User: The target is a DUF4145 domain-containing protein from Lactobacillales.

Target sequence: LEQIAGVGYRKALEFLIKDYAISKNSEDEDKIKKMVLGKTIENYLNDFPKLQRLAKAATWIGNDETHYVRRHTNKDVHDMDAFIKSAAQFIAADYDADLADQFINGNNFMPTTN

Starting minibinder: SKKRRRAARELLRVLFQEASKAKEGESSADVVRRAVKSVKSPEAKRLAQRALILSKSSGYGAFNQALYLIVKAQ

Co-folded model of the target and the binder:
Amino acid sequence: LEQIAGVGYRKALEFLIKDYAISKNSEDEDKIKKMVLGKTIENYLNDFPKLQRLAKAATWIGNDETHYVRRHTNKDVHDMDAFIKSAAQFIAADYDADLADQFINGNNFMPTTN
Amino acid sequence: SKKRRRAARELLRVLFQEASKAKEGESSADVVRRAVKSVKSPEAKRLAQRALILSKSSGYGAFNQALYLIVKAQ
Repeated sequence: LEQIAGVGYRKALEFLIKDYAISKNSEDEDKIKKMVLGKTIENYLNDFPKLQRLAKAATWIGNDETHYVRRHTNKDVHDMDAFIKSAAQFIAADYDADLADQFINGNNFMPTTN
Repeated sequence: SKKRRRAARELLRVLFQEASKAKEGESSADVVRRAVKSVKSPEAKRLAQRALILSKSSGYGAFNQALYLIVKAQ
């Protein structure tokens, strides 16, 4: 936890959010990859406001390149870890819903070969 | 199982460590490939390898596919 919290959260958050945005907006992949992460959150998560808020909170902590956030808010790595884990669980649940849609659609039609 | 949960925790830790080392232009698949090489347990290695395979067919990036498998294993 200590090593994760101190070093990797900004890049991990970026992969998490951008992979998700691309999965929903594949035509914008190149644009999203080059985009500042905060803009990705603003432009591509509007349909999921709770996820958007979680991502904003994690971005605020993860952008602490000068330790500014820690000095001013006493937010720590434990809080950032919790925010990122919540975002990951939301994305996992959304993926499960996509799988459920595929199951429902595949089972609601008797396949025909014509 | 306790073994699967332990592997998921190891993979999560290693995945974030490898993400922190990512250079400009690296893909999420590159990060997960490094995680495959870095994890110690065979179960964590299998989870990471499965994420790479599933990513090719699912449309989800490999990083999020790995996170998905970690969540389901816990």

All structures and binding effects discussed here come from computation, not experiment.

What does F63Y do, in the binder's fourth helix?

Expert: Computed binding goes down. Phe63 rests against the target's Ala12, Phe15 and Leu16. Tyrosine keeps the latter two but loses Ala12, although binder Leu67 picks up target Ala88. The added hydroxyl probably suits this nonpolar patch poorly.

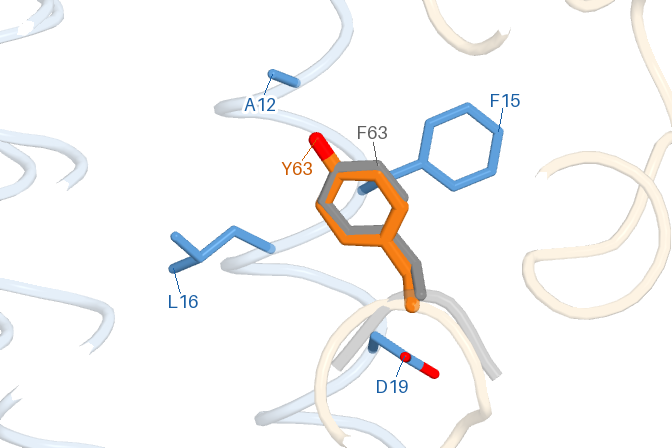
F63Y beside target Ala12, Phe15 and Leu16, with the old side chain gray, the new one orange and target residues blue. Here and below, any dashes link polar atoms that lie close in one sampled model; some don't hold up in repeat predictions, and the text doesn't count them.

User: What about F16Y/A19K, in the first helix?

Expert: Predicted binding is sharply reduced. In the starting design, Phe16 meets target Tyr9, Ala12 and Ile84, while Ala19 fits against target Lys11, Ala12 and Phe15. The variant cannot be placed reliably. A hydroxyl among nonpolar groups or a long, positive side chain near Lys11 could be responsible.

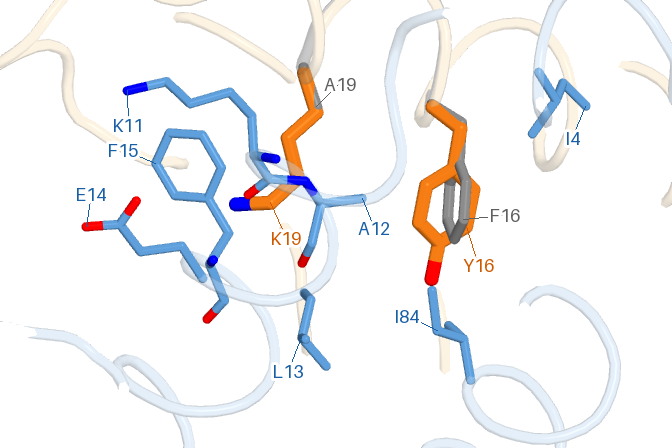
F16Y/A19K laid onto the earlier design's pose, near target Lys11, Ala12, Phe15 and Ile84.

User: And S27K/S28Y, where a loop enters the second helix?

Expert: Computed binding falls a long way. Ser27 only grazes target Phe15, and lysine finds no lasting partner. Tyr28 lies against target Phe15 and Asp19 but lacks Ser28's hydrogen bond to Asp19. The binder's backbone bonds to Asp19 instead, while binder Tyr60 loses its bond to target Asp98, suggesting a shifted fit.

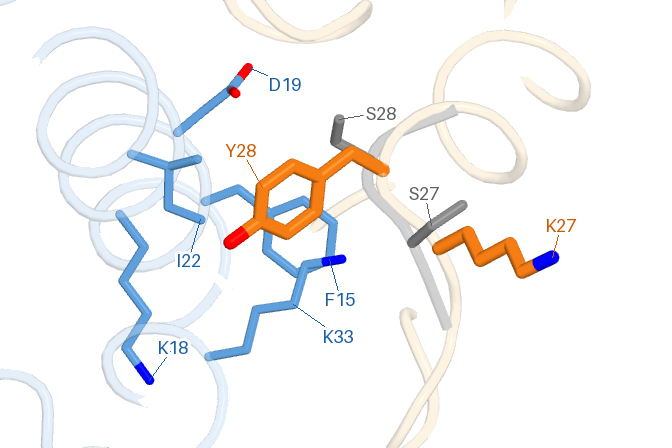
S27K/S28Y with target Phe15, Lys18 and Asp19.

User: How does Y60F/Y68F fare?

Expert: It greatly reduces predicted binding. Tyr60, in the loop before the fourth helix, hydrogen-bonds to target Asp98, and Tyr68, within that helix, to Asp96. Removing the hydroxyls removes both bonds, and ring 68 also leaves target Tyr95. The hydroxyls likely matter, though their separate contributions are unknown.

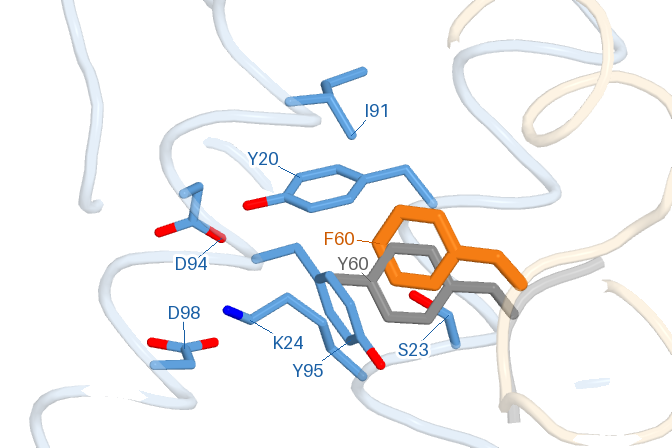
Y60F with target Ser23, Ile91, Tyr95 and Asp98.

User: What happens with N64L, in the fourth helix?

Expert: Predicted binding is essentially unchanged. Asn64 hydrogen-bonds to the backbone of target Leu16. Leucine gives that up, but touches target Tyr20 and Ile91 and bonds to Asp19 through its own backbone. The exchange appears to be even, and the starting design remains the current lead.

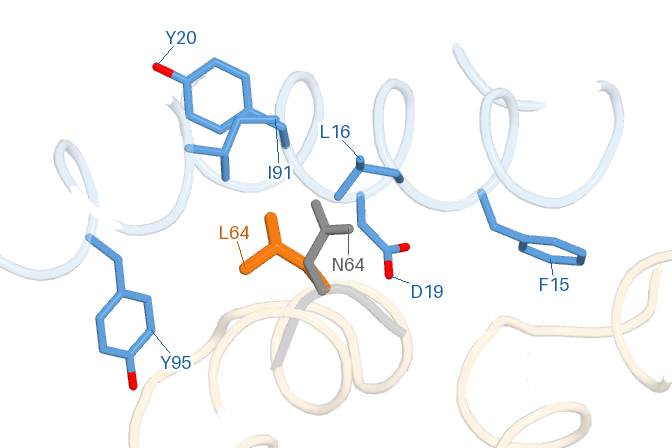
N64L among target Leu16, Asp19, Tyr20 and Ile91.

User: And F16M?

Expert: Computed binding stays about level. Of Phe16's target partners, methionine keeps Ala12 and loses Tyr9 and Ile84, while binder Leu67 gains target Ala88. A flexible nonpolar side chain seems an adequate substitute, but the mutation is not carried forward.

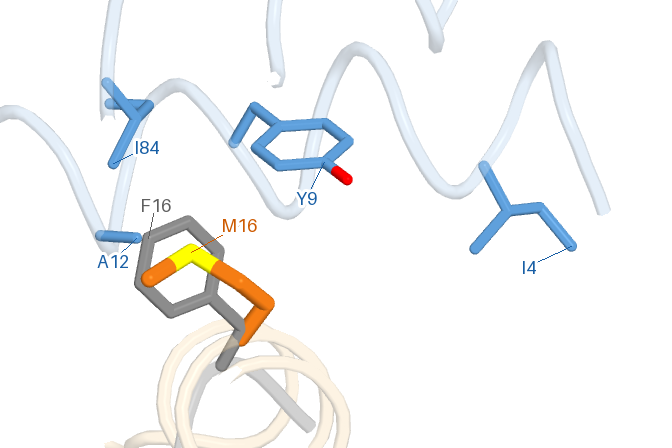
F16M with target Tyr9, Ala12 and Ile84.

User: What does R13H/A19L do, in the first helix?

Expert: Predicted binding drops steeply, and no dependable complex emerges. Arg13 has no regular target partner, whereas Ala19 sits close against target Lys11, Ala12 and Phe15. Crowding by leucine is plausible, though histidine could also disturb the binder's helix.

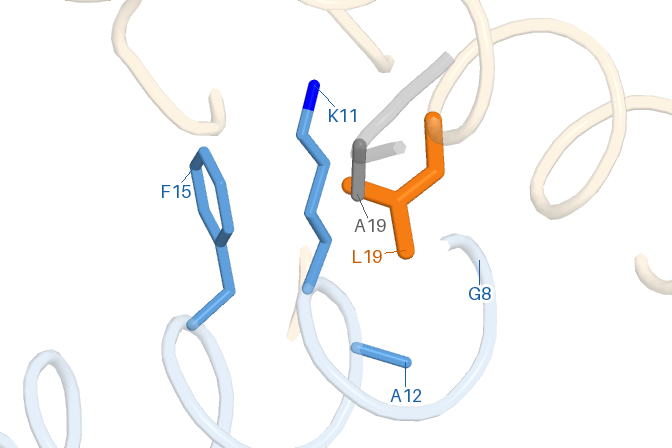
A19L with target Gly8, Lys11, Ala12 and Phe15.

User: What about S20G, in the same helix?

Expert: Computed binding goes up, making this variant the current lead. Ser20 lies against target Val7, while glycine only brushes Val7, Gly8 and Lys11. These contacts don't explain the gain, but removing the side chain may let the helices settle together more easily.

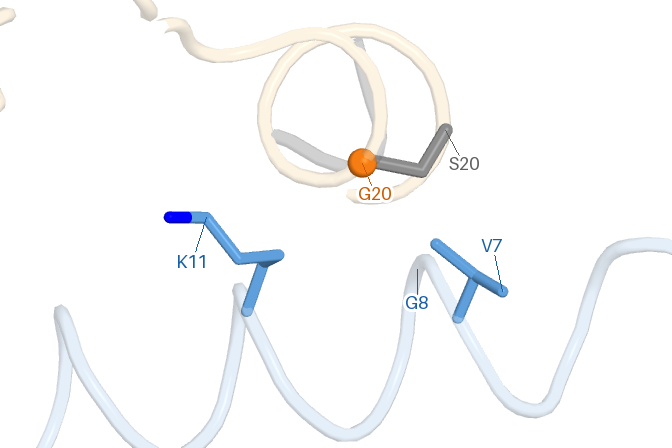
S20G opposite target Val7, Gly8 and Lys11.

User: How does A19V/E26R compare with that lead?

Expert: Its predicted binding is much weaker. Valine keeps Ala19's target neighbours, and loop residue 26 skims target Phe15 before and after the charge reversal. Binder Ala22, however, loses Phe15. The branched valine may wedge the surfaces apart, which would fit the other enlargements at 19, but each comes with a second mutation.

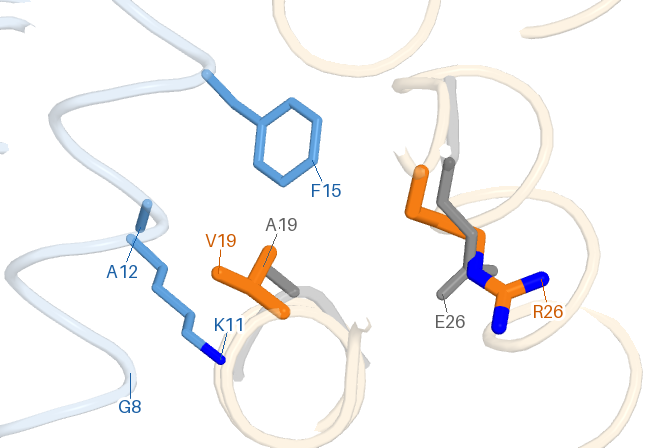
A19V/E26R with target Lys11, Ala12 and Phe15.

User: And G61K/V71L?

Expert: Predicted binding is improved, and both mutations join the current lead. Gly61, in the loop, hardly reaches target Asp19. Lysine lies along it and forms a salt bridge with target Glu29, a sensible match for this acidic patch. In the fourth helix, Leu71 keeps Val71's contact with target Gln89 and trades Ala92 for Ala88. This variant alone cannot divide the credit.

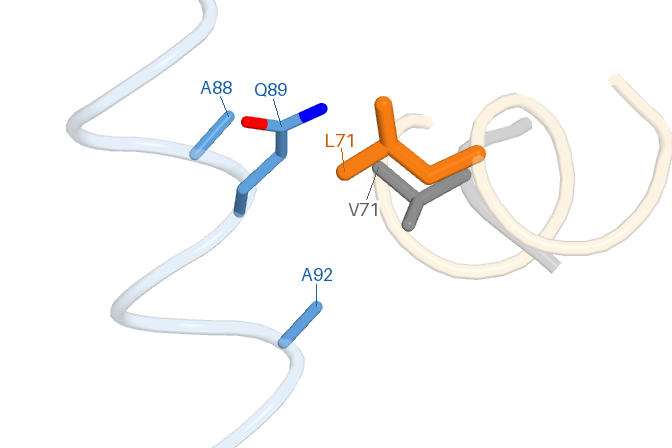
V71L with target Ala88, Gln89 and Ala92.

User: What is the effect of F16L/K72H?

Expert: Computed binding goes down. Leucine makes only glancing contact around target Tyr9 and Ala12, and misses Ile84. In the fourth helix, Lys72's salt bridge to target Asp96 becomes a hydrogen bond from the mostly neutral histidine. Since methionine at 16 is tolerated with fewer contacts, the lost charge is a reasonable suspect, though leucine's shape may also contribute.

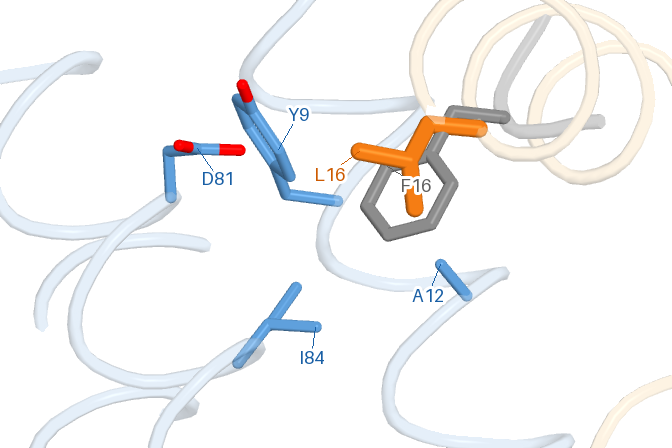
F16L with target Tyr9, Ala12, Asp81 and Ile84.

User: And S28Y/Y60Q?

Expert: Predicted binding is far lower. Tyr28 again lacks serine's hydrogen bond to target Asp19. In the current lead, Tyr60 touches target Tyr20 and Tyr95 and bonds to Asp94, but glutamine retains only Tyr95. Either loss could account for the decline.

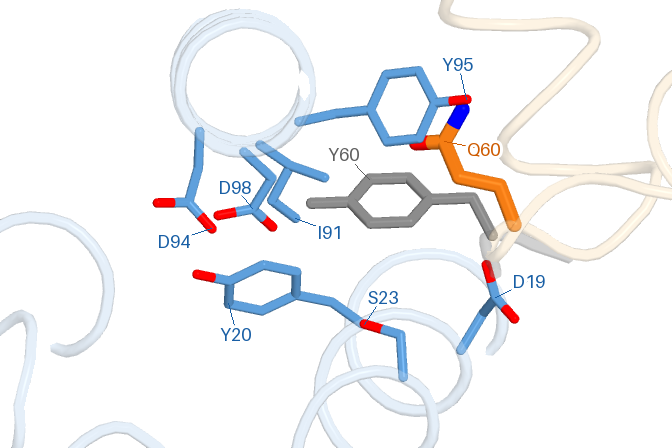
Y60Q with target Tyr20, Asp94 and Tyr95.

User: What about N64D/Q65M, in the fourth helix?

Expert: Computed binding rises, so this becomes the current lead. Asp64 stays against target Leu16, with its hydrogen bond moving from that residue's backbone to Tyr20's. Met65 settles onto target Tyr95, which glutamine only grazes, and methionine generally pairs well with aromatic rings. Binder Gly59 and Tyr60 also gain hydrogen bonds to target Ser23 and Lys24, respectively. The benefit belongs to the pair.

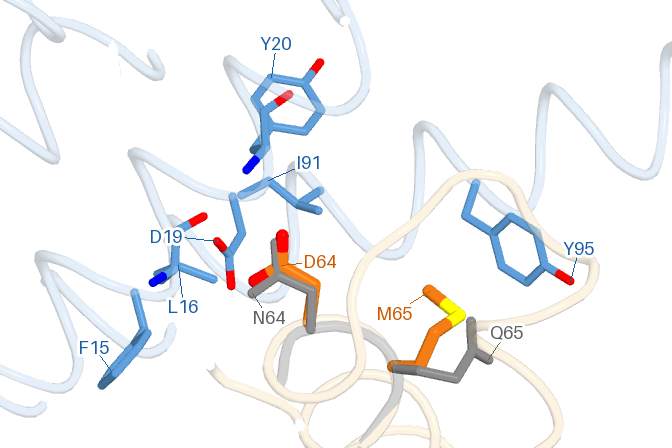
N64D/Q65M with target Leu16, Tyr20 and Tyr95.

User: How does S58F do, in the preceding loop?

Expert: Predicted binding is reduced. Ser58 touches target Tyr95, whereas phenylalanine reaches Leu99 instead. The loop loses its bonds to target Ser23 and Lys24, and despite new backbone bonds to target Asp19, binder Asp64 now sits near that like charge. The bulky ring probably displaces the loop.

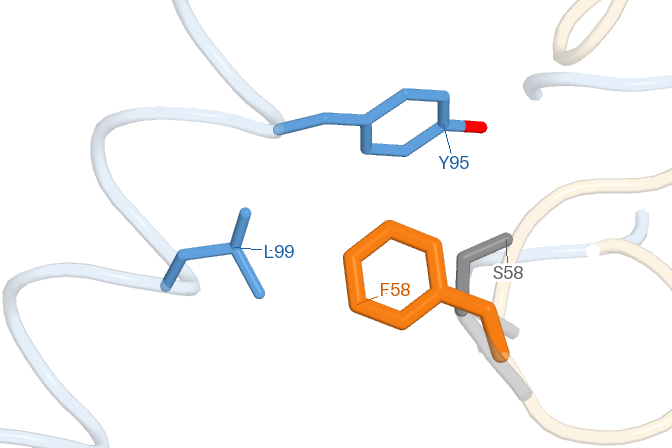
S58F with target Tyr95 and Leu99.

User: And L71G?

Expert: Computed binding hardly moves, and Leu71 stays in the lead. Glycine gives up the contacts with target Ala88 and Gln89, so they apparently add little. This suggests that Lys61 supplies most of the gain from G61K/V71L.

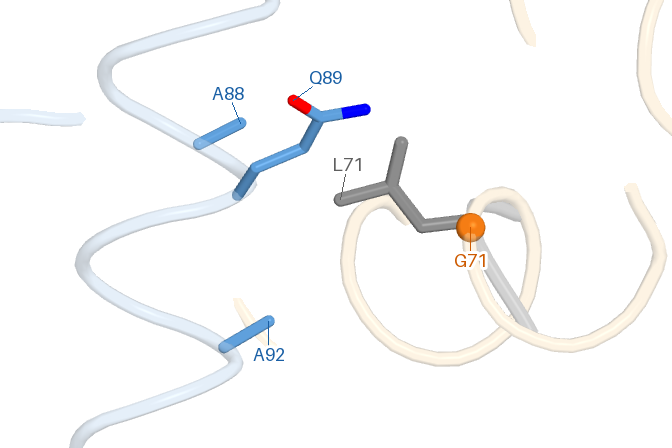
L71G opposite target Ala88, Gln89 and Ala92.

User: What does S28M/D64W do?

Expert: There is a large fall in predicted binding, with no trustworthy placement on the target. Methionine cannot reproduce Ser28's hydrogen bond to target Asp19. Tryptophan may be too large for the space by target Leu16 and Tyr20, where asparagine, aspartate and leucine all fit. Either could be the cause.

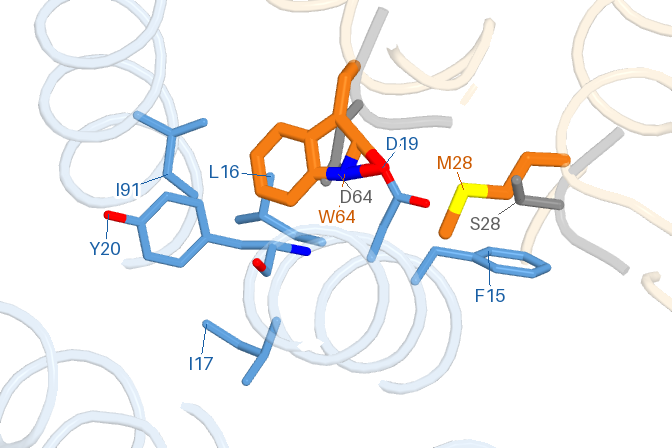
S28M/D64W with target Leu16, Asp19 and Tyr20.

User: Which design is best overall?

Expert: The one carrying S20G/G61K/N64D/Q65M/V71L. Its predicted binding is far better than the start's, and its interface is modelled with confidence.

Final sequence: SKKRRRAARELLRVLFQEAGKAKEGESSADVVRRAVKSVKSPEAKRLAQRALILSKSSGYKAFDMALYLILKAQ

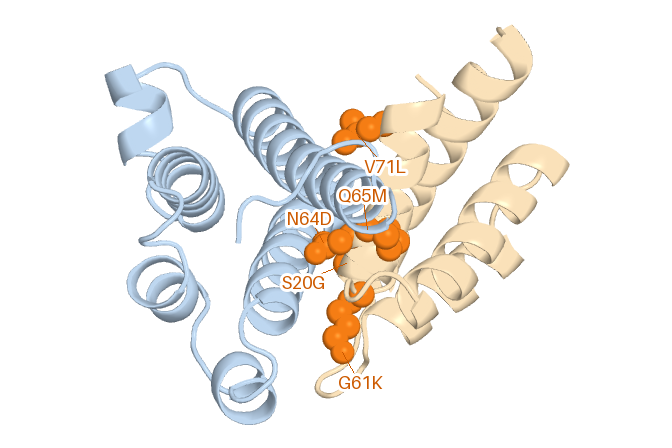
The whole final complex, with the target pale blue, the binder pale orange and side chains that differ from the start as orange spheres.

User: What does this target want from a binder?

Expert: Around target Ala12, Phe15 and Leu16, the predictions favor nonpolar side chains: phenylalanine rather than tyrosine at binder position 63, and phenylalanine or methionine at 16. Nearby, they favor very small residues, Ala19 and Gly20.

The target's acidic groups are best met by hydrogen-bond donors and positive charges: binder Ser28 for Asp19, Lys61 for Glu29, Tyr60 for Asp94, and Tyr68 and Lys72 for Asp96. Met65 against target Tyr95 is favored together with Asp64, while position 71 is forgiving.

The predictions argue against bulk at 58. They also discourage enlarging 19 or 28, placing tryptophan at 64, or giving up Tyr60, Tyr68 or Lys72, though those warnings all rest on paired mutations.